Side-chain changes in a minibinder against a putative nickel-responsive regulator

The target was a putative nickel-responsive regulator from Archaea, possibly a single domain of it.

Target sequence: MLYCCQKRKLLVTVLNDTERFSVSINRSLLKRFDEAIRERKYKNRSKAIRDLIREFLIEREWEKAEGEVMGALTLLYDHETGNIIQRLLTIQHERFRNIISTMHIHLDEHNCMEVIAIKGLPHEVKEIAYSLISCRGVKHGKLVMTSLGKEIT

Starting binder sequence: GALRRLYRFLKAIGVDEREIRREIRKIRREAKSPRELLFLLRILAHKLSRDYPLVYRVLAREDGSRIFELYYTDKKGKKYHLRIRIPREKRR

Computed backbone of the complex, before any changes:
Amino acid sequence: MLYCCQKRKLLVTVLNDTERFSVSINRSLLKRFDEAIRERKYKNRSKAIRDLIREFLIEREWEKAEGEVMGALTLLYDHETGNIIQRLLTIQHERFRNIISTMHIHLDEHNCMEVIAIKGLPHEVKEIAYSLISCRGVKHGKLVMTSLGKEIT
Amino acid sequence: GALRRLYRFLKAIGVDEREIRREIRKIRREAKSPRELLFLLRILAHKLSRDYPLVYRVLAREDGSRIFELYYTDKKGKKYHLRIRIPREKRR
């Protein structure tokens, strides 16, 4: 008689420009997520999920930008590793027009921190950042997107 | 100018004068452009960081020039600062 009713639809509730939805998640994955967000002092899952969604959208907008964007790159490296200084400075010299600002700090015998502001088309900023991060002797590098707020209110 | 100020900075922080002269001569000989001057100054700062934990920064200016700065704090807490303007590349 009736078609099978086992299909479930995501419920959407609109409430003051807010929608509600539900998801199925592996129990152990969810427990790990809850523990992690508690350690970061999130009020609740909704806040954490909204922040994750915003980060995802920011990354997509940065990749789609038609004009020049800014990136901030932080590097941590050992200046005693091979010819790392020459490699890092050579890359920056070759991309001179794209390197807007740098600050270099000698932290201790084996740790230098450098902050590099890079301007260019999205692919240029990524190319420069990852060429620097991939140098032997770089312990850690993080590129942060800087001009993504125009499309997100 | 700028290289005279660099000489005085290096002498003030305790670099050996023969080494200072050698480095200054190298920069004068090899810096064929503003970009090369900046590259050589950054190389020198890294070389000196083995004995002098320097902080340096480079800032691009709206007129196309760059500012190169060195900061050093000795063991007694005395602070030293050098600022060099790197002129913009010329256009045709």

All structures and effects were computed rather than measured, with each outcome obtained by comparing predicted interfaces.

The first design applied p.Leu38Phe + p.Arg50Met to the starting binder, which served as the initial template. In its third helix, Leu38 had grazed target Phe96 and Arg50 had formed a salt bridge with target Glu80. The design was less likely to bind, by the model. It could not be placed reliably on the target, so no contacts were available to explain the decline.

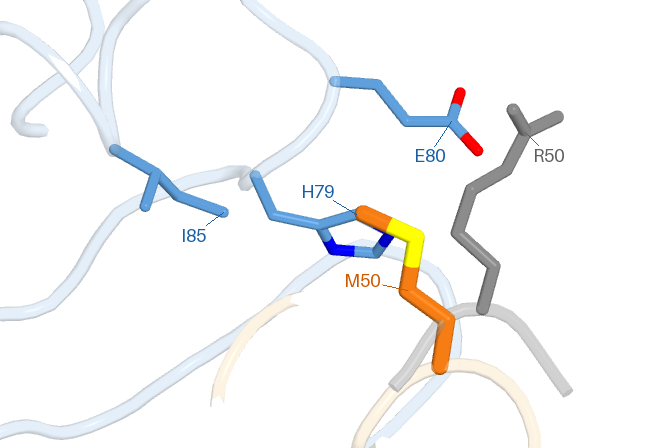
Binder change p.Arg50Met, with the old side chain gray, the new one orange, and target His79, Glu80 and Ile85 blue. In every panel, a dashed line is a polar contact in that particular model; the text follows the consensus of the predictions, so the two can differ.

In p.Arg57Val + p.Leu59Gln, both changes lay in the binder's first strand, where Arg57 had rested against target Met103 and Leu59 had brushed target Ile100 and Ser101. The modelled interaction grew stronger, and this design became the template. The new residues kept the same partners. Valine favors strands and may have suited the nonpolar methionine better, although neither change was tested alone.

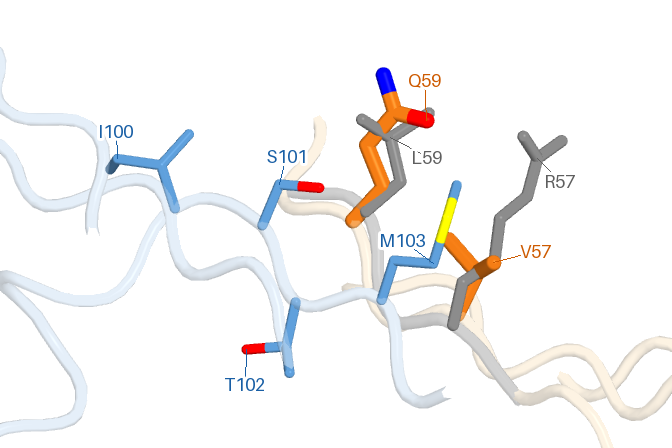
Changes p.Arg57Val + p.Leu59Gln beside target Ile100, Ser101 and Met103.

The next design carried p.Ala60Val + p.Arg66Gln. Binder Ala60 had packed and paired backbones with target Ile100, while Arg66, in the second strand, had lain against target Phe96 and hydrogen-bonded to the backbone of that residue and of target Ile99. Predicted binding weakened. Val60 preserved the alanine's contacts, but Gln66 made no lasting ones, suggesting that glutamine lacked the reach of arginine.

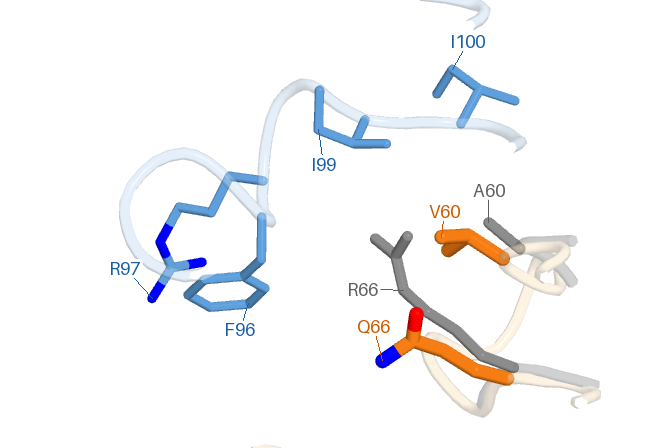
Changes p.Ala60Val + p.Arg66Gln near target Phe96, Ile99 and Ile100.

With p.His46Thr + p.Leu54Ile, the binder exchanged a helical histidine that had contacted target Ile85 and His104, and a loop leucine that had skimmed target His104, Ile105 and His106. The pair was predicted to be damaging. Thr46 reached only target Ile85, Ile54 remained peripheral, and binder Pro53 lost contact with target His106. The smaller threonine may have filled its site less well.

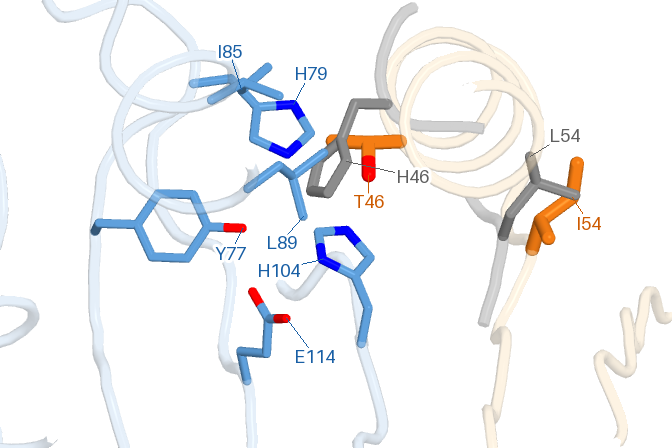
Changes p.His46Thr + p.Leu54Ile with target Ile85, Leu89 and His104.

The same lightly engaged leucine was replaced in p.Leu54Tyr + p.Val58Met, along with a strand valine whose backbone had bonded to target Ser101 and Thr102. Predicted binding was about the same, and the template was retained. Tyr54 stayed marginal, Met58 kept the backbone bonds and added packing against target Ser101, and binder Arg42 gained a hydrogen bond to target Thr102. Position 58 probably contributed chiefly through its backbone.

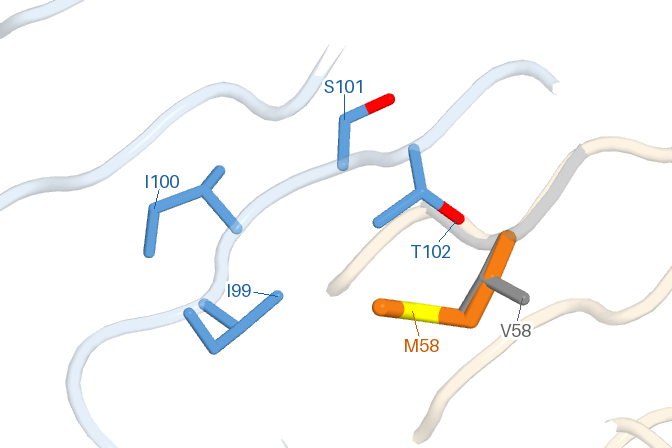
Change p.Val58Met alongside target Ile100, Ser101 and Thr102.

The combination p.His46Thr + p.Arg66Asp altered the binder residues facing target Ile85 and His104, and target Phe96 and Ile99, respectively. The modelled interaction became much weaker. Thr46 kept both neighbors, but Asp66 had no stable partner. Binder Arg35 also lost its hydrogen bond to the backbone of target His93, and binder Pro53 left target His106. A short, negative side chain cannot donate arginine's hydrogen bonds, which plausibly accounted for part of the decline.

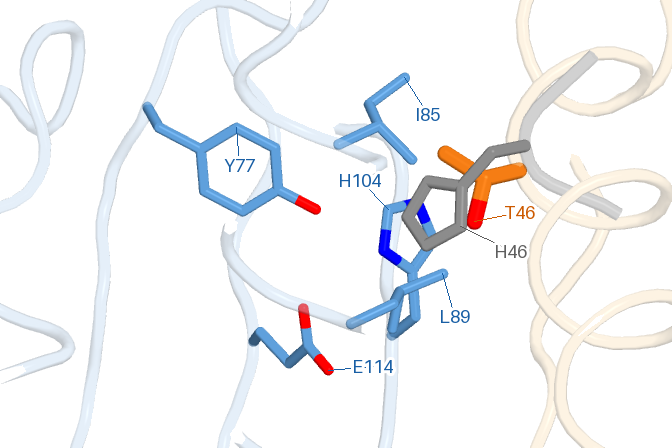
Change p.His46Thr among target Ile85, Leu89 and His104.

In p.His46Leu + p.Val55Tyr, the same histidine was changed together with a strand valine that had packed against target Ile105. This design was predicted to bind far more weakly. Leu46 touched target Ile85, Leu89 and His104, and Tyr55 still met target Ile105, but binder Pro53 again parted from target His106. The bulky tyrosine may have disturbed the adjoining loop, though its effect was not isolated.

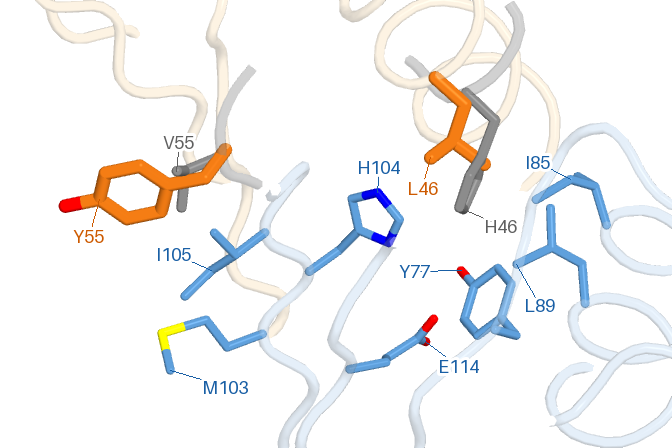
Changes p.His46Leu + p.Val55Tyr with target Ile85, Leu89, His104 and Ile105.

Another design introduced p.Arg42Lys + p.Ala60Gly. From the binder's third helix, Arg42 had packed against target Leu89, hydrogen-bonded to target Gln92 and formed a salt bridge with target Glu114, while Ala60 had contacted target Ile100. The changes were predicted to be tolerated but were not carried forward. Lys42 lost the salt bridge, Gly60 kept backbone pairing without packing, and a hydrogen bond to target Ser101 passed from binder Val58 to Gly60. New contacts from binder Leu38 and Glu89 to target Phe96 may have offset the losses.

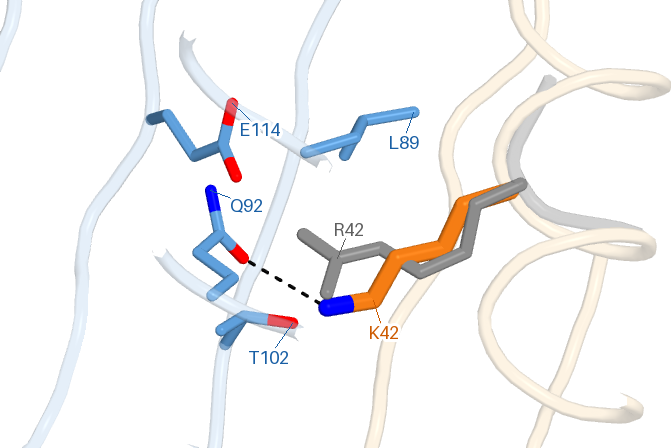
Change p.Arg42Lys near target Leu89, Gln92 and Glu114.

The pair p.Leu38Ile + p.His46Leu replaced the binder leucine at the edge of target Phe96 and the histidine beside target Ile85 and His104. By the model, binding became less likely. Ile38 now packed against target Phe96, and Leu46 added target Leu89 to its neighbors, so the contacts did not explain the result.

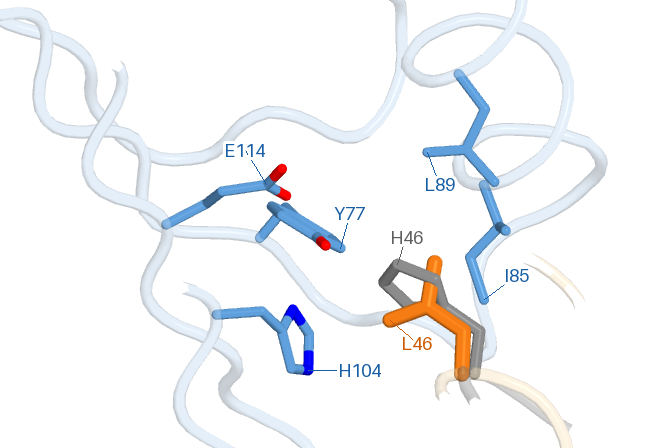
Change p.His46Leu beside target Ile85, Leu89 and His104.

In p.His46Thr + p.Arg50Lys, that histidine was changed along with the binder arginine that had paired with target Glu80. A weaker modelled interaction followed. Thr46 retained the histidine's neighbors, while Lys50 lay against target His79 and formed no salt bridge. Binder Leu38 gained packing with target Phe96, but binder Pro53 lost target His106. Conserving the positive charge was apparently insufficient to preserve the local arrangement.

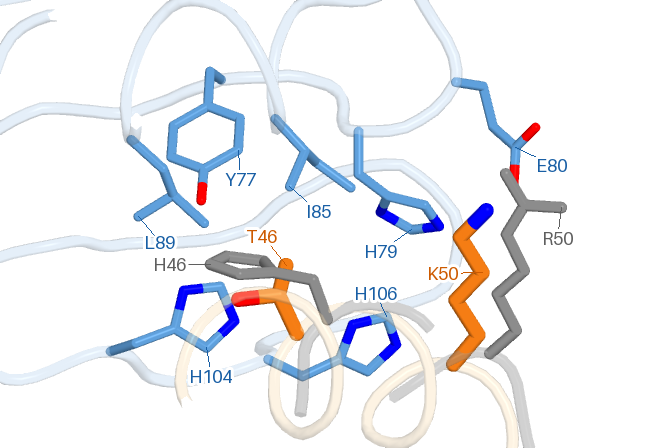
Changes p.His46Thr + p.Arg50Lys with target His79, Glu80, Ile85 and His104.

The design p.Phe39Leu + p.Val58Ile + p.Arg66Gln spanned helix and sheet. Binder Phe39 had covered target Leu89 and His93, Val58 had bonded to the target strand, and Arg66 had held target Phe96 and Ile99. The set was predicted to be damaging. Ile58 kept its backbone bonds, but Leu39 no longer reached target His93, Gln66 disengaged, and binder Ile43 lost target Leu89. Removal of the aromatic ring and of the arginine could each have contributed.

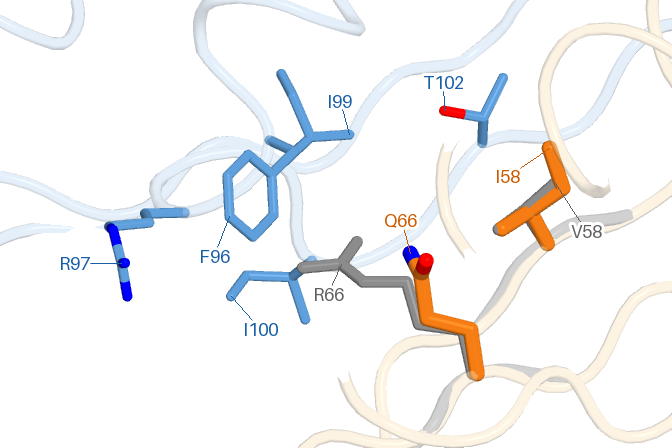
Changes p.Val58Ile + p.Arg66Gln near target Phe96, Ile99 and Thr102.

Next, p.His46Ile + p.Val58Leu altered the binder histidine facing target Ile85 and His104 and the valine bonded to target Ser101 and Thr102. The design was expected to bind more weakly. Those contacts persisted, and Ile46 added target Leu89, binder Leu38 met target Phe96, and binder Tyr56 bonded to target Glu114. The separation of binder Pro53 from target His106 may have outweighed these gains.

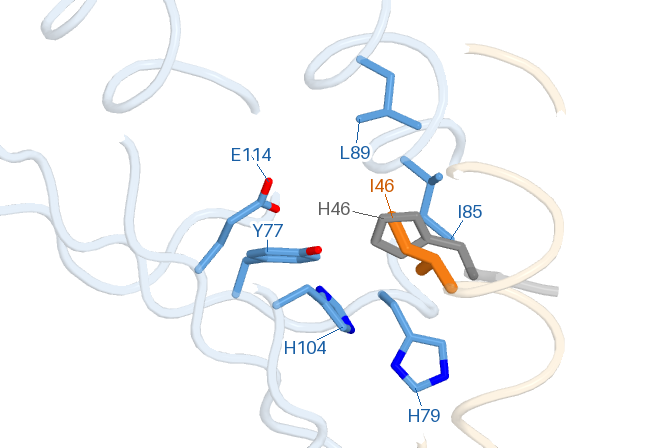
Change p.His46Ile among target Ile85, Leu89 and His104.

All of p.Leu38Met + p.Ile43Val + p.His46Asn lay in the binder's third helix, where Leu38 had grazed target Phe96, Ile43 had touched target Leu89, and His46 had met target Ile85 and His104. The modelled interaction weakened. Met38 had no consistent partner, Val43 kept its contact, and Asn46 packed against target Ile85 and hydrogen-bonded to target His104. The smaller residues at positions 43 and 46 may have fitted more loosely despite the new bond.

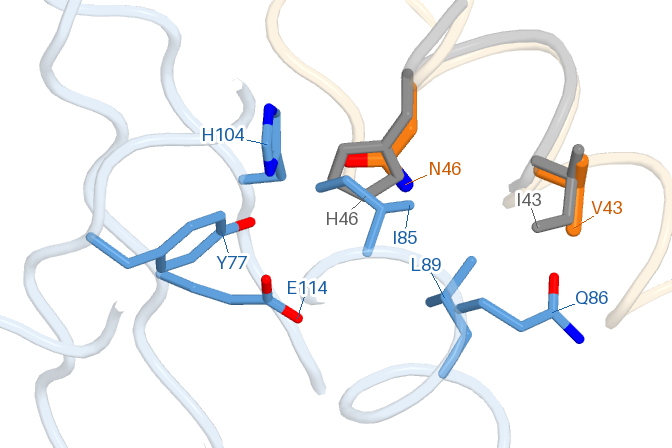
Changes p.Ile43Val + p.His46Asn with target Ile85, Leu89 and His104.

In p.His46Gln + p.Arg50Pro + p.Tyr56Val, the same histidine was replaced along with the binder arginine bridging to target Glu80 and a strand tyrosine that had packed and paired backbones with target His104. The design was predicted to bind more tightly and became the template. Gln46 contacted target Ile85, Leu89 and His104, hydrogen-bonding to the last. Pro50 lay against target His79 and His106, and Val56 preserved the tyrosine's contacts. Binder Phe39 also reached target Thr90, and binder Arg42 engaged target Thr102. Broader packing may have more than repaid the lost salt bridge, but no single change could be credited.

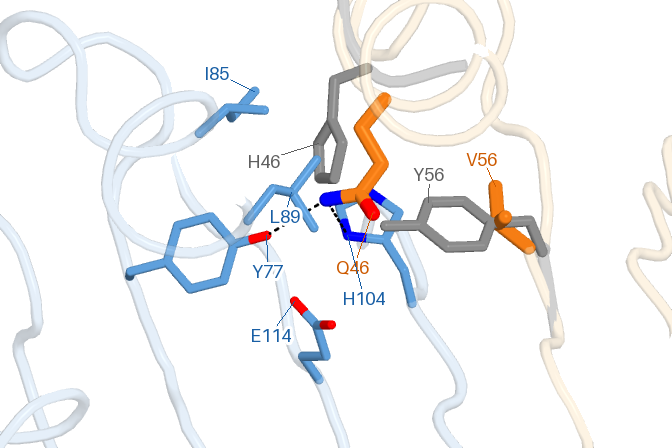
Changes p.His46Gln + p.Tyr56Val beside target Ile85, Leu89 and His104.

This template then received p.Leu38Asn + p.Phe39Glu + p.Arg92Lys. Binder Leu38 had brushed target Phe96, Phe39 had covered target Leu89, Thr90 and His93, and the terminal Arg92 had lacked a regular partner. Binding became far less likely, by the model. The binder shifted, placing Asn38 against target Leu89 and Glu39 against target Gln86 and Leu89, while Lys92 stayed free. Binder Arg35 traded target His93 and Phe96 for Thr90, and binder Arg42 traded target Gln92 for Tyr77. The polar replacements probably suited this largely nonpolar patch poorly.

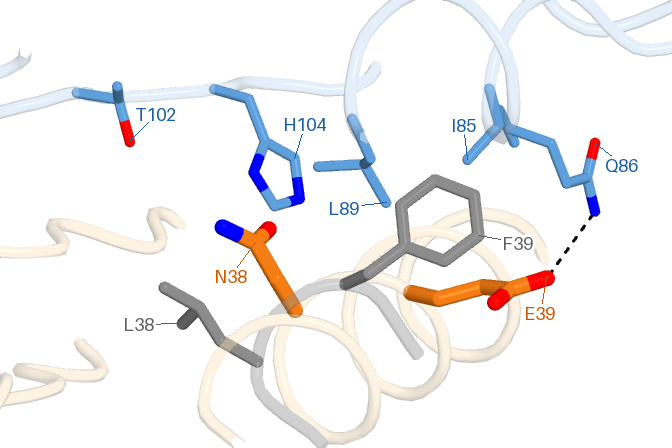
Changes p.Leu38Asn + p.Phe39Glu near target Gln86 and Leu89, with the old binder superimposed on the new pose.

The changes p.Ile43Tyr + p.Ile84Leu affected a binder helix residue that had touched target Gln86 and Leu89 and a third-strand residue with no sustained target contact. They were predicted to be advantageous and were carried into the template. Tyr43 spanned target Ile85, Gln86 and Leu89, and binder Leu38 settled against target Phe96, although binder Gln46 lost target Leu89 and its hydrogen bond to target His104. Wider coverage by the aromatic ring was a plausible cause, but an indirect effect of the unengaged Leu84 could not be excluded.

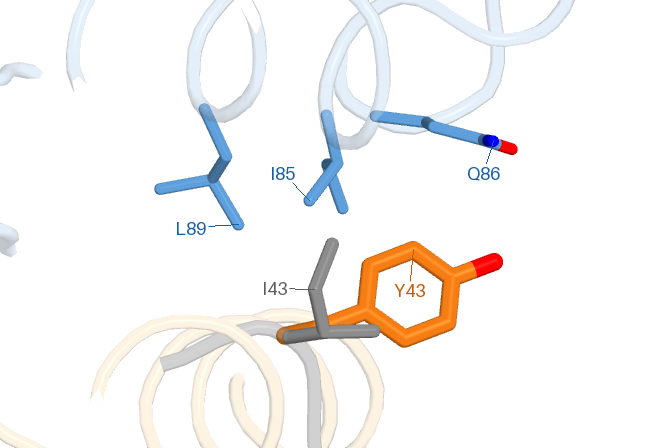
Change p.Ile43Tyr with target Ile85, Gln86 and Leu89.

In p.Ala2Leu + p.Tyr52His, the changes fell in the binder's first helix and a loop, neither at a position in regular contact with the target. The modelled interaction was essentially unchanged, and the template was kept. The new residues were equally unengaged, which probably explained the neutral result.

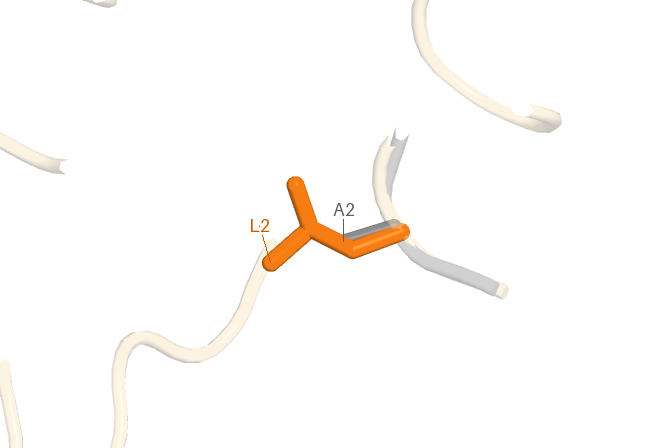
Change p.Ala2Leu, with no target residue close enough to be drawn.

The best design therefore combined p.Ile43Tyr + p.His46Gln + p.Arg50Pro + p.Tyr56Val + p.Arg57Val + p.Leu59Gln + p.Ile84Leu. It was predicted to bind far more tightly than the starting binder, and its interface was modelled with confidence.

Its sequence was: GALRRLYRFLKAIGVDEREIRREIRKIRREAKSPRELLFLLRYLAQKLSPDYPLVVVVQAREDGSRIFELYYTDKKGKKYHLRLRIPREKRR

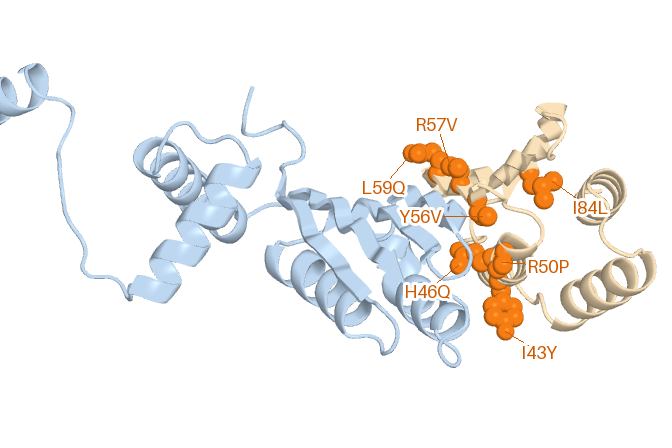
The whole final complex, with the target pale blue, the binder pale orange, and side chains differing from the start as orange spheres.

Overall, the predictions favored a binder that extended the target's sheet with one strand and covered the neighboring target helix with its own. Binder positions 56, 58 and 60 paired backbones with target His104, Thr102 and Ile100, with valines at 55 to 58 and a small residue at 60 as the preferred side chains. Arginine was favored at binder position 66, where it reached the backbone of target Phe96 and Ile99. Along the binder helix, the preferred pattern was leucine at 38, aromatic rings at 39 and 43 around target Leu89, and a long basic residue at 42 near target Gln92 and Glu114. Binder Gln46 and Pro50, facing target Ile85, His79, His104 and His106, were favored as a set with Val56. Although each was tested only in combination, the predictions argued against polar residues at binder positions 38 and 39, tyrosine at 55, glutamine or aspartate at 66, and threonine, asparagine, leucine or isoleucine at 46.